# Fitting a Helical Minibinder to ZapA

How do you cover a surface that is oily in some places and charged in others? On ZapA, a cell division protein from Gammaproteobacteria, the site spans leucine-rich helices and neighbouring strands, with acidic and basic side chains among the nonpolar ones. A binder has to match those shapes without stranding a charge.

Our 83-residue minibinder meets the site with three helices. A script picks substitutions, and each round tests them on the working design, the best so far. All structures and outcomes here are computed, with no experiment behind them.

Target sequence: MNDSASVVVHLLEKEYRVACPPGERENLIRAARFLDDRMREVRDANVVGLERIAVMAALNLSHELLQTSTALDNRTDTSDRLSRLLRKVDDEISAHQRLRDTQA

Starting binder: SEEARRLARLLIELVEELREMAKIKRRAGDERSLLIAAETPLAIYVFADVVLGKMGEEELIEEVGRALDRFFREVMGDDSSNS

Structure prediction before any mutation:
Amino acid sequence: MNDSASVVVHLLEKEYRVACPPGERENLIRAARFLDDRMREVRDANVVGLERIAVMAALNLSHELLQTSTALDNRTDTSDRLSRLLRKVDDEISAHQRLRDTQA
Amino acid sequence: SEEARRLARLLIELVEELREMAKIKRRAGDERSLLIAAETPLAIYVFADVVLGKMGEEELIEEVGRALDRFFREVMGDDSSNS
Repeated sequence: MNDSASVVVHLLEKEYRVACPPGERENLIRAARFLDDRMREVRDANVVGLERIAVMAALNLSHELLQTSTALDNRTDTSDRLSRLLRKVDDEISAHQRLRDTQA
Repeated sequence: SEEARRLARLLIELVEELREMAKIKRRAGDERSLLIAAETPLAIYVFADVVLGKMGEEELIEEVGRALDRFFREVMGDDSSNS
């Protein structure tokens, strides 16, 4: 019984199963540990709710990636698309929160 | 639901864009940016699991998970034959 390799990581007291390429288990666990640290920072900045903490962490990390992009890539389209997608996600989260508030 | 499908599509697109950016960072040898790029899709998956899970949309969670799996396979896996 040989299943695909996967690893369980813990993020803010929850576990998640993630596919793990052969030989990359340690790197994936390291990335998850750093993410957990970042999520705790977001939580400590008075963000409540696992979903908001996770998306804020993702937005912060994506912003860091955009800051490391260079004109030498000549592919700033990727940065523009990422920025637009992040805005769409933020809008969708805001709409979801508004809908939840009105239905309660 | 239509809201859930919209959200899942956006998250998958985001993971796919991050995958392309991470490949650029990997080719440039920028290990710090590559680590940040690897953290980001995990955060997206946590978000999808919580929100889509509350909506009862397990199949959409699995779709986001497949995008995450492709990310790690292509960015962190031994895939040097991509010519």

## Round 1: E3→D

Under E3→D, binding to the target is predicted to be preserved. In the binder's first helix, E3 hydrogen-bonds to target H96. The shorter aspartate loses that bond and sits near the like charge of target E92. The bond seems dispensable, but nothing is gained, so E3 stays.

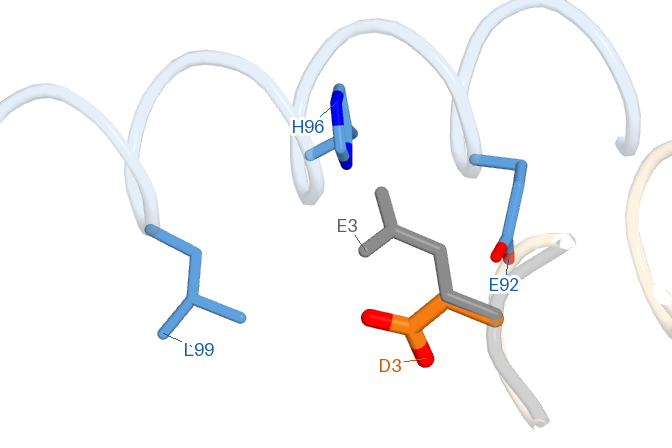
Binder E3→D near target E92, H96 and L99, with the old side chain gray, the new one orange and target residues blue. Throughout, dashed lines are the polar contacts of just the one model drawn; some don't hold up in repeat predictions, and the text doesn't count them.

## Round 2: L42→I and F47→Q

Once L42→I and F47→Q are made, the predicted interaction is badly undermined, and no reliable pose emerges. Both sit in the second helix, where L42 nestles among target V18, L28, A31, A32 and L35, and F47 touches target E51, V55 and I93. Moving leucine's branch or swapping a ring for a polar amide could each spoil the fit. Neither is kept.

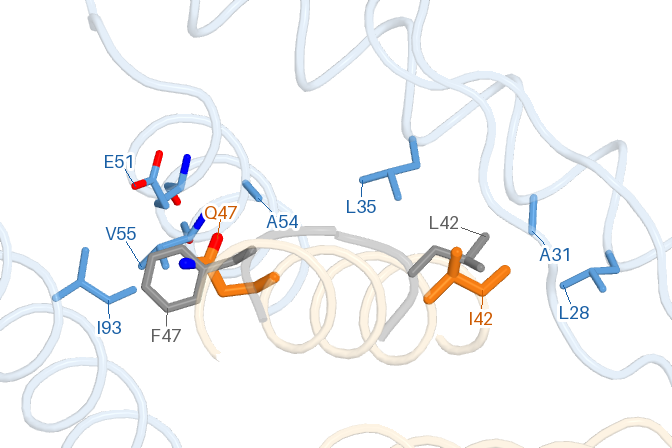
L42→I and F47→Q among target L28, A31, L35, E51, V55 and I93.

## Round 3: E39→K and V46→L

The E39→K and V46→L variant sharply reduces predicted affinity, leaving the complex uncertain. In the second helix, E39 forms a salt bridge with target R38, while V46 fits against target L11, Y16, L50 and A54. Lysine may repel the arginine, and leucine may crowd its pocket. The pair is dropped.

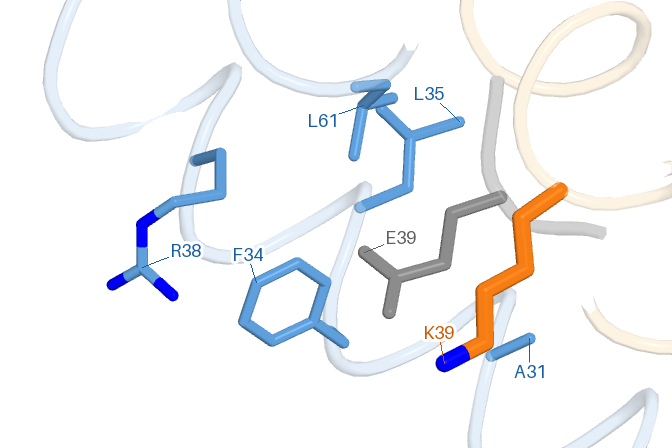
E39→K beside target F34, L35, R38 and L61.

## Round 4: L10→W

Here's the deal with L10→W: it is predicted to bind worse. L10, in the first helix, lies against target K88 and E92. Tryptophan keeps only K88, and binder R6 loses its salt bridge to target E92. The bulky ring probably disturbs how this helix sits, so leucine stays.

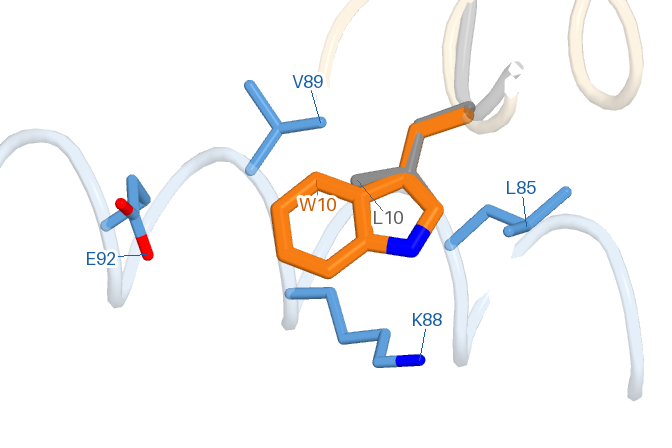
L10→W beside target L85, K88, V89 and E92.

## Round 5: E13→D and L42→G

With E13→D and L42→G, the binder is expected to hold the target far less strongly, and its placement is uncertain. First-helix E13 touches target L85, which aspartate may not reach. Glycine at 42 would empty a nonpolar pocket and loosen the helix, making it the likelier culprit, though it is not tested alone. Both are discarded.

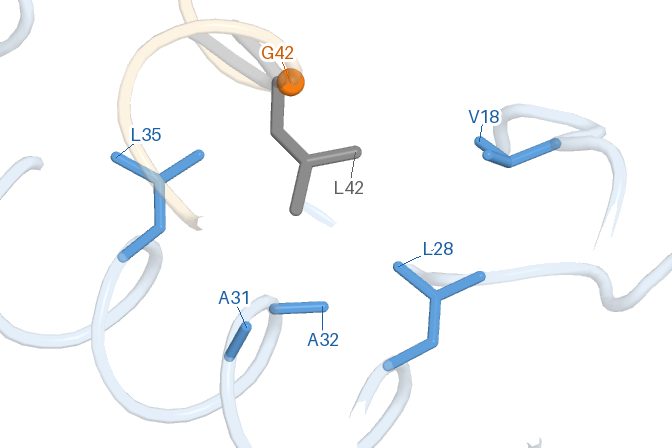
L42→G, laid onto the earlier design's pose, with target V18, L28, A31, A32 and L35.

## Round 6: L10→I, E17→P and K54→Q

Where L10→I, E17→P and K54→Q are made, predicted affinity plunges and no convincing complex forms. Isoleucine reshapes the side chain facing target K88 and E92, and glutamine cannot keep binder K54's salt bridge to target E51. Proline removes E17's bridge to target R81 and may kink the middle of the first helix. Blame cannot be divided, and none is kept.

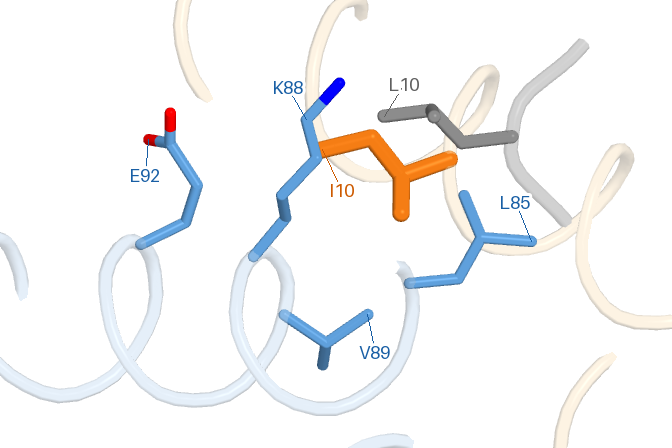
L10→I near target L85, K88, V89 and E92.

## Round 7: L10→W and E39→D

Under L10→W and E39→D, predicted binding is severely impaired, with no dependable pose. Tryptophan alone cost less, which suggests that aspartate adds to the damage. It keeps the charge but offers less carbon to target F34, L35 and L61, and may fall short of target R38. The working design stands.

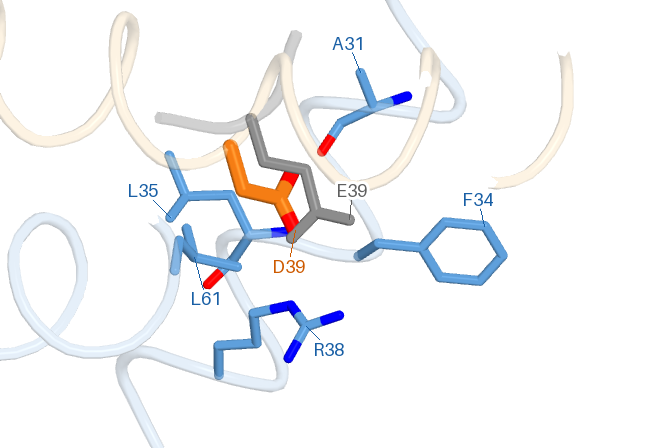
E39→D, laid onto the earlier design's pose, beside target F34, L35, R38 and L61.

## Round 8: T40→A and K54→D

Once T40→A and K54→D are made, the predicted interaction is strengthened. In the second helix, alanine at 40 keeps threonine's contact with target L61 but gives up target A58. K54 paired with target E51 while sitting close to the like charge of target R100; aspartate bridges to R100 instead.

Turning that repulsion into attraction may help, as may alanine's liking for helices. Both enter the working design.

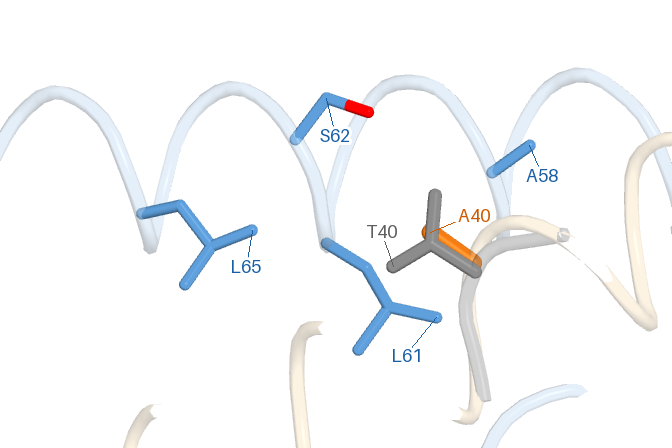
T40→A facing target A58, L61, S62 and L65.

## Round 9: K25→T and E39→W

The K25→T and E39→W variant greatly lowers predicted affinity, and its pose is unresolved. K25 reaches from the first helix to touch target L65 and hydrogen-bond to target T68. Threonine is probably too short for that, while tryptophan gives up the bridge to target R38 and may be too large for the space. Neither is adopted.

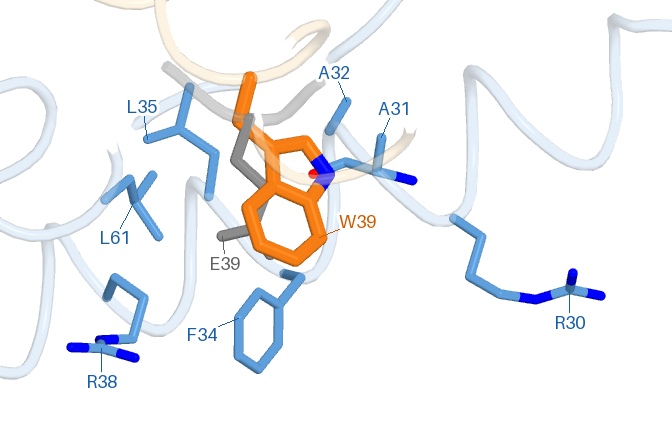
E39→W among target A31, F34, L35, R38 and L61.

## Round 10: R26→K, V50→A and D69→E

Combine R26→K, V50→A and D69→E, and the model says the binder does better. First-helix position 26 makes no lasting target contact with either residue. In the second helix, alanine at 50 keeps target E51 but lets go of target L50. In the third, the longer glutamate at 69 adds target P21 to its contact with A19.

That reach may help, but other contacts come and go too, so no one substitution earns the credit. All three carry forward.

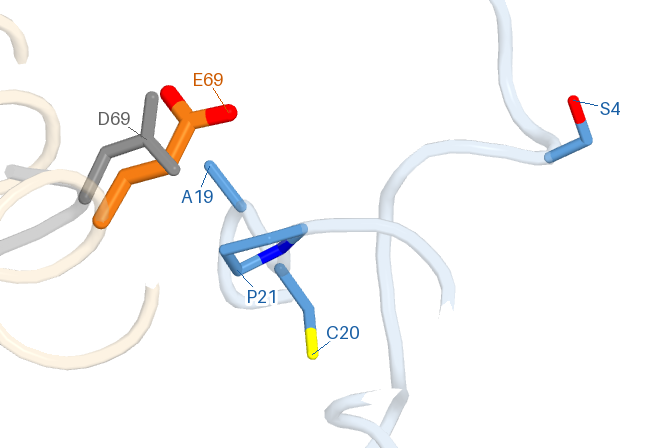
D69→E beside target A19, C20 and P21.

## Round 11: E39→V and V46→Q

Given E39→V and V46→Q, the binder is predicted to attach much less strongly. Valine at 39 loses the bridge to target R38 but lies against target A31, F34, L35 and L61. Glutamine at 46 hydrogen-bonds to target Y16 and loses target L50. An amide in this largely nonpolar pocket may cost more than its bond repays, though valine could contribute. Both are rejected.

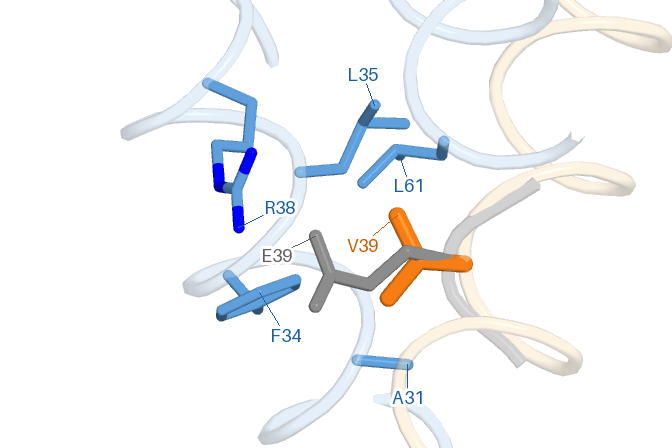
E39→V near target A31, F34, L35, R38 and L61.

## Round 12: E39→P

Where E39→P is made, predicted affinity climbs. Proline gives up target R38 and L61, keeps F34 and L35, and adds A31. Meanwhile binder L42 regains target V18, and binder F72 reaches target A31.

The salt bridge is evidently not essential. A compact, rigid ring may suit this nonpolar patch, and proline is generally easier to accommodate early in a helix. Valine touched similar residues, but came paired with another substitution. P39 joins the working design.

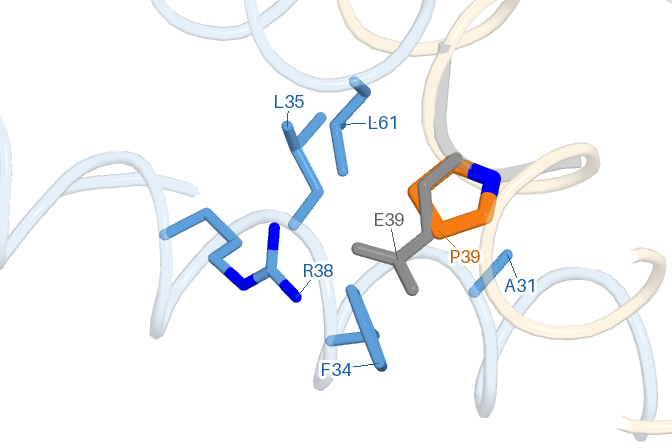
E39→P with target A31, F34, L35, R38 and L61.

## Round 13: L18→A and L68→W

Under L18→A and L68→W, predicted binding is heavily impaired, with no trustworthy arrangement of the chains. First-helix L18 touches target S62 and L82, and third-helix L68 rests on target V18. Alanine could leave a cavity at one spot while tryptophan overfills the other. Both leucines stay.

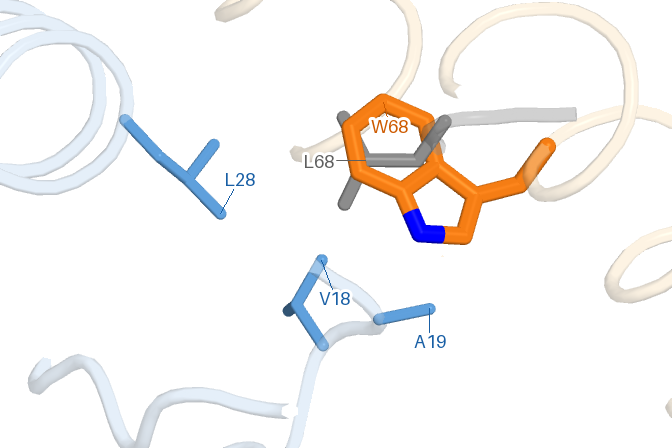
L68→W near target V18, A19 and L28.

## Round 14: V51→A, G56→D and E69→S

Once V51→A, G56→D and E69→S are made, the modelled interaction is about as good as before. Alanine at 51 still touches target E51, loop position 56 has no persistent target contact, and serine at 69 keeps target P21 but loses A19. Binder F47 leaves target V55 and I93 while binder L11 and L7 pick them up, perhaps balancing the loss. The working design is unchanged.

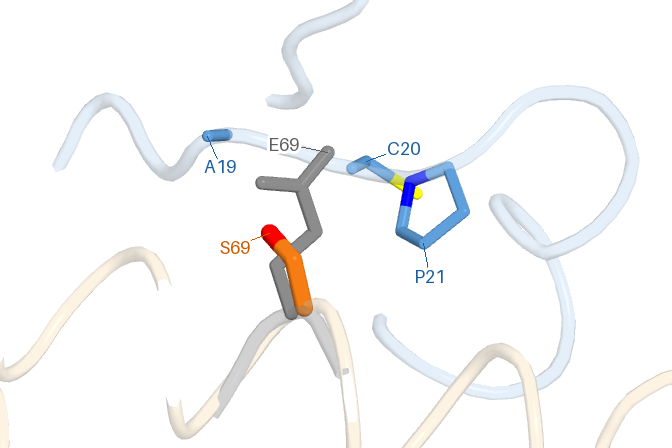
E69→S beside target A19, C20 and P21.

## Round 15: E69→F and M76→R

The E69→F and M76→R variant is predicted to be affinity-neutral. In the third helix, phenylalanine extends across target A19, C20 and P21. Arginine retains methionine's contact with target N27 but approaches the like charge of target R30. These effects may cancel, or both may be small. Neither is retained.

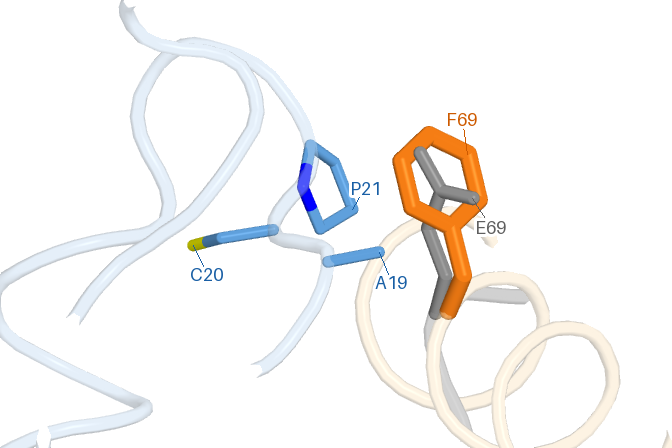
E69→F alongside target A19, C20 and P21.

## Round 16: L35→M, V46→I and M55→G

As for L35→M, V46→I and M55→G, the variant is expected to bind about the same. Binder position 35 only grazes target F34 with either side chain, and glycine at 55 loses a faint contact with target H96. Isoleucine at 46 keeps target Y16 and A54 and trades L50 for L11, plausibly tolerated because it is nonpolar and β-branched like valine. None carries forward.

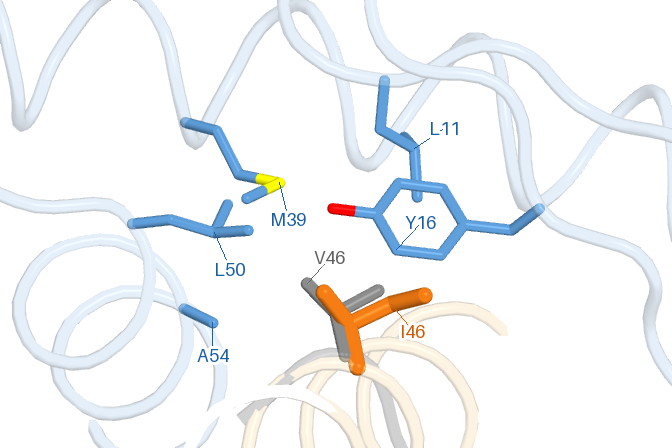
V46→I among target L11, Y16, M39, L50 and A54.

## Round 17: E17→D, K25→R and M55→F

Edited with E17→D, K25→R and M55→F, the binder is predicted to hold less strongly. Aspartate at 17 loses the bridge to target R81 and trades target L85 for L82. Arginine at 25 keeps a hydrogen bond to target T68 and gains a bridge to target D73, but binder S33 loses its own bond to T68. Phenylalanine at 55 meets target H96 more fully. The losses may outweigh the gains, and all three are set aside.

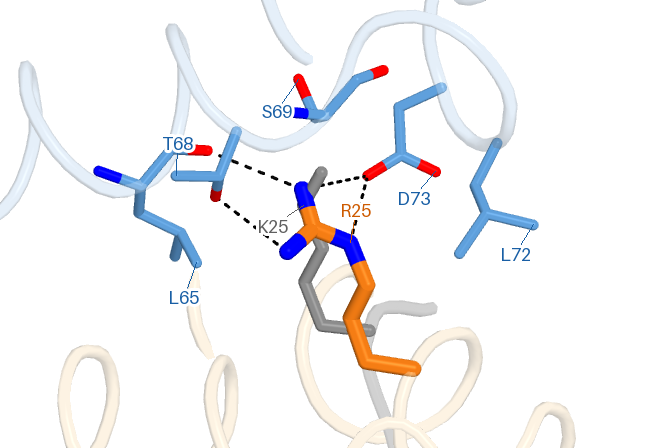
K25→R near target L65, T68, S69 and D73.

## What this target wants

The best design overall comes from round 12 and carries R26→K, E39→P, T40→A, V50→A, K54→D and D69→E. Its interface is modelled with confidence, and it is predicted to bind far better than the start.

Final binder: SEEARRLARLLIELVEELREMAKIKKRAGDERSLLIAAPAPLAIYVFADAVLGDMGEEELIEEVGRALERFFREVMGDDSSNS

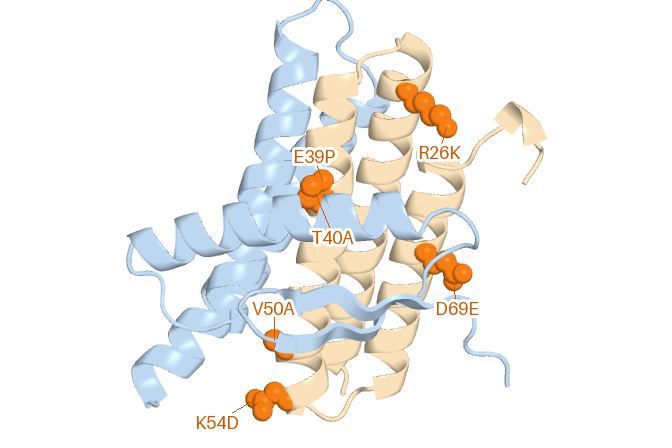
The final complex, with the target pale blue, the binder pale orange and side chains that differ from the start as orange spheres.

The predictions favor a nonpolar, closely fitted second helix: proline at 39 against target A31, F34 and L35, leucine at 42, valine or isoleucine at 46, and phenylalanine at 47. Binder L10, L14, L18 and M21 line the target's helical surface, while L68 and F72 cover target V18 and L28. Of these, only 39 and 10 were tested singly, so the other preferences are less certain.

Around that core, the models favor long polar side chains, with binder E17 reaching target R81 and K25 reaching target T68. Alanines at 40 and 50 and aspartate at 54 arrived in successful combinations, and position 69 accepts quite different residues.

The predictions argue against tryptophan at 10 and, more tentatively, against shrinking 18 or 42, putting polar groups at 46 or 47, shortening or kinking 17, and placing positive charge or great bulk at 39.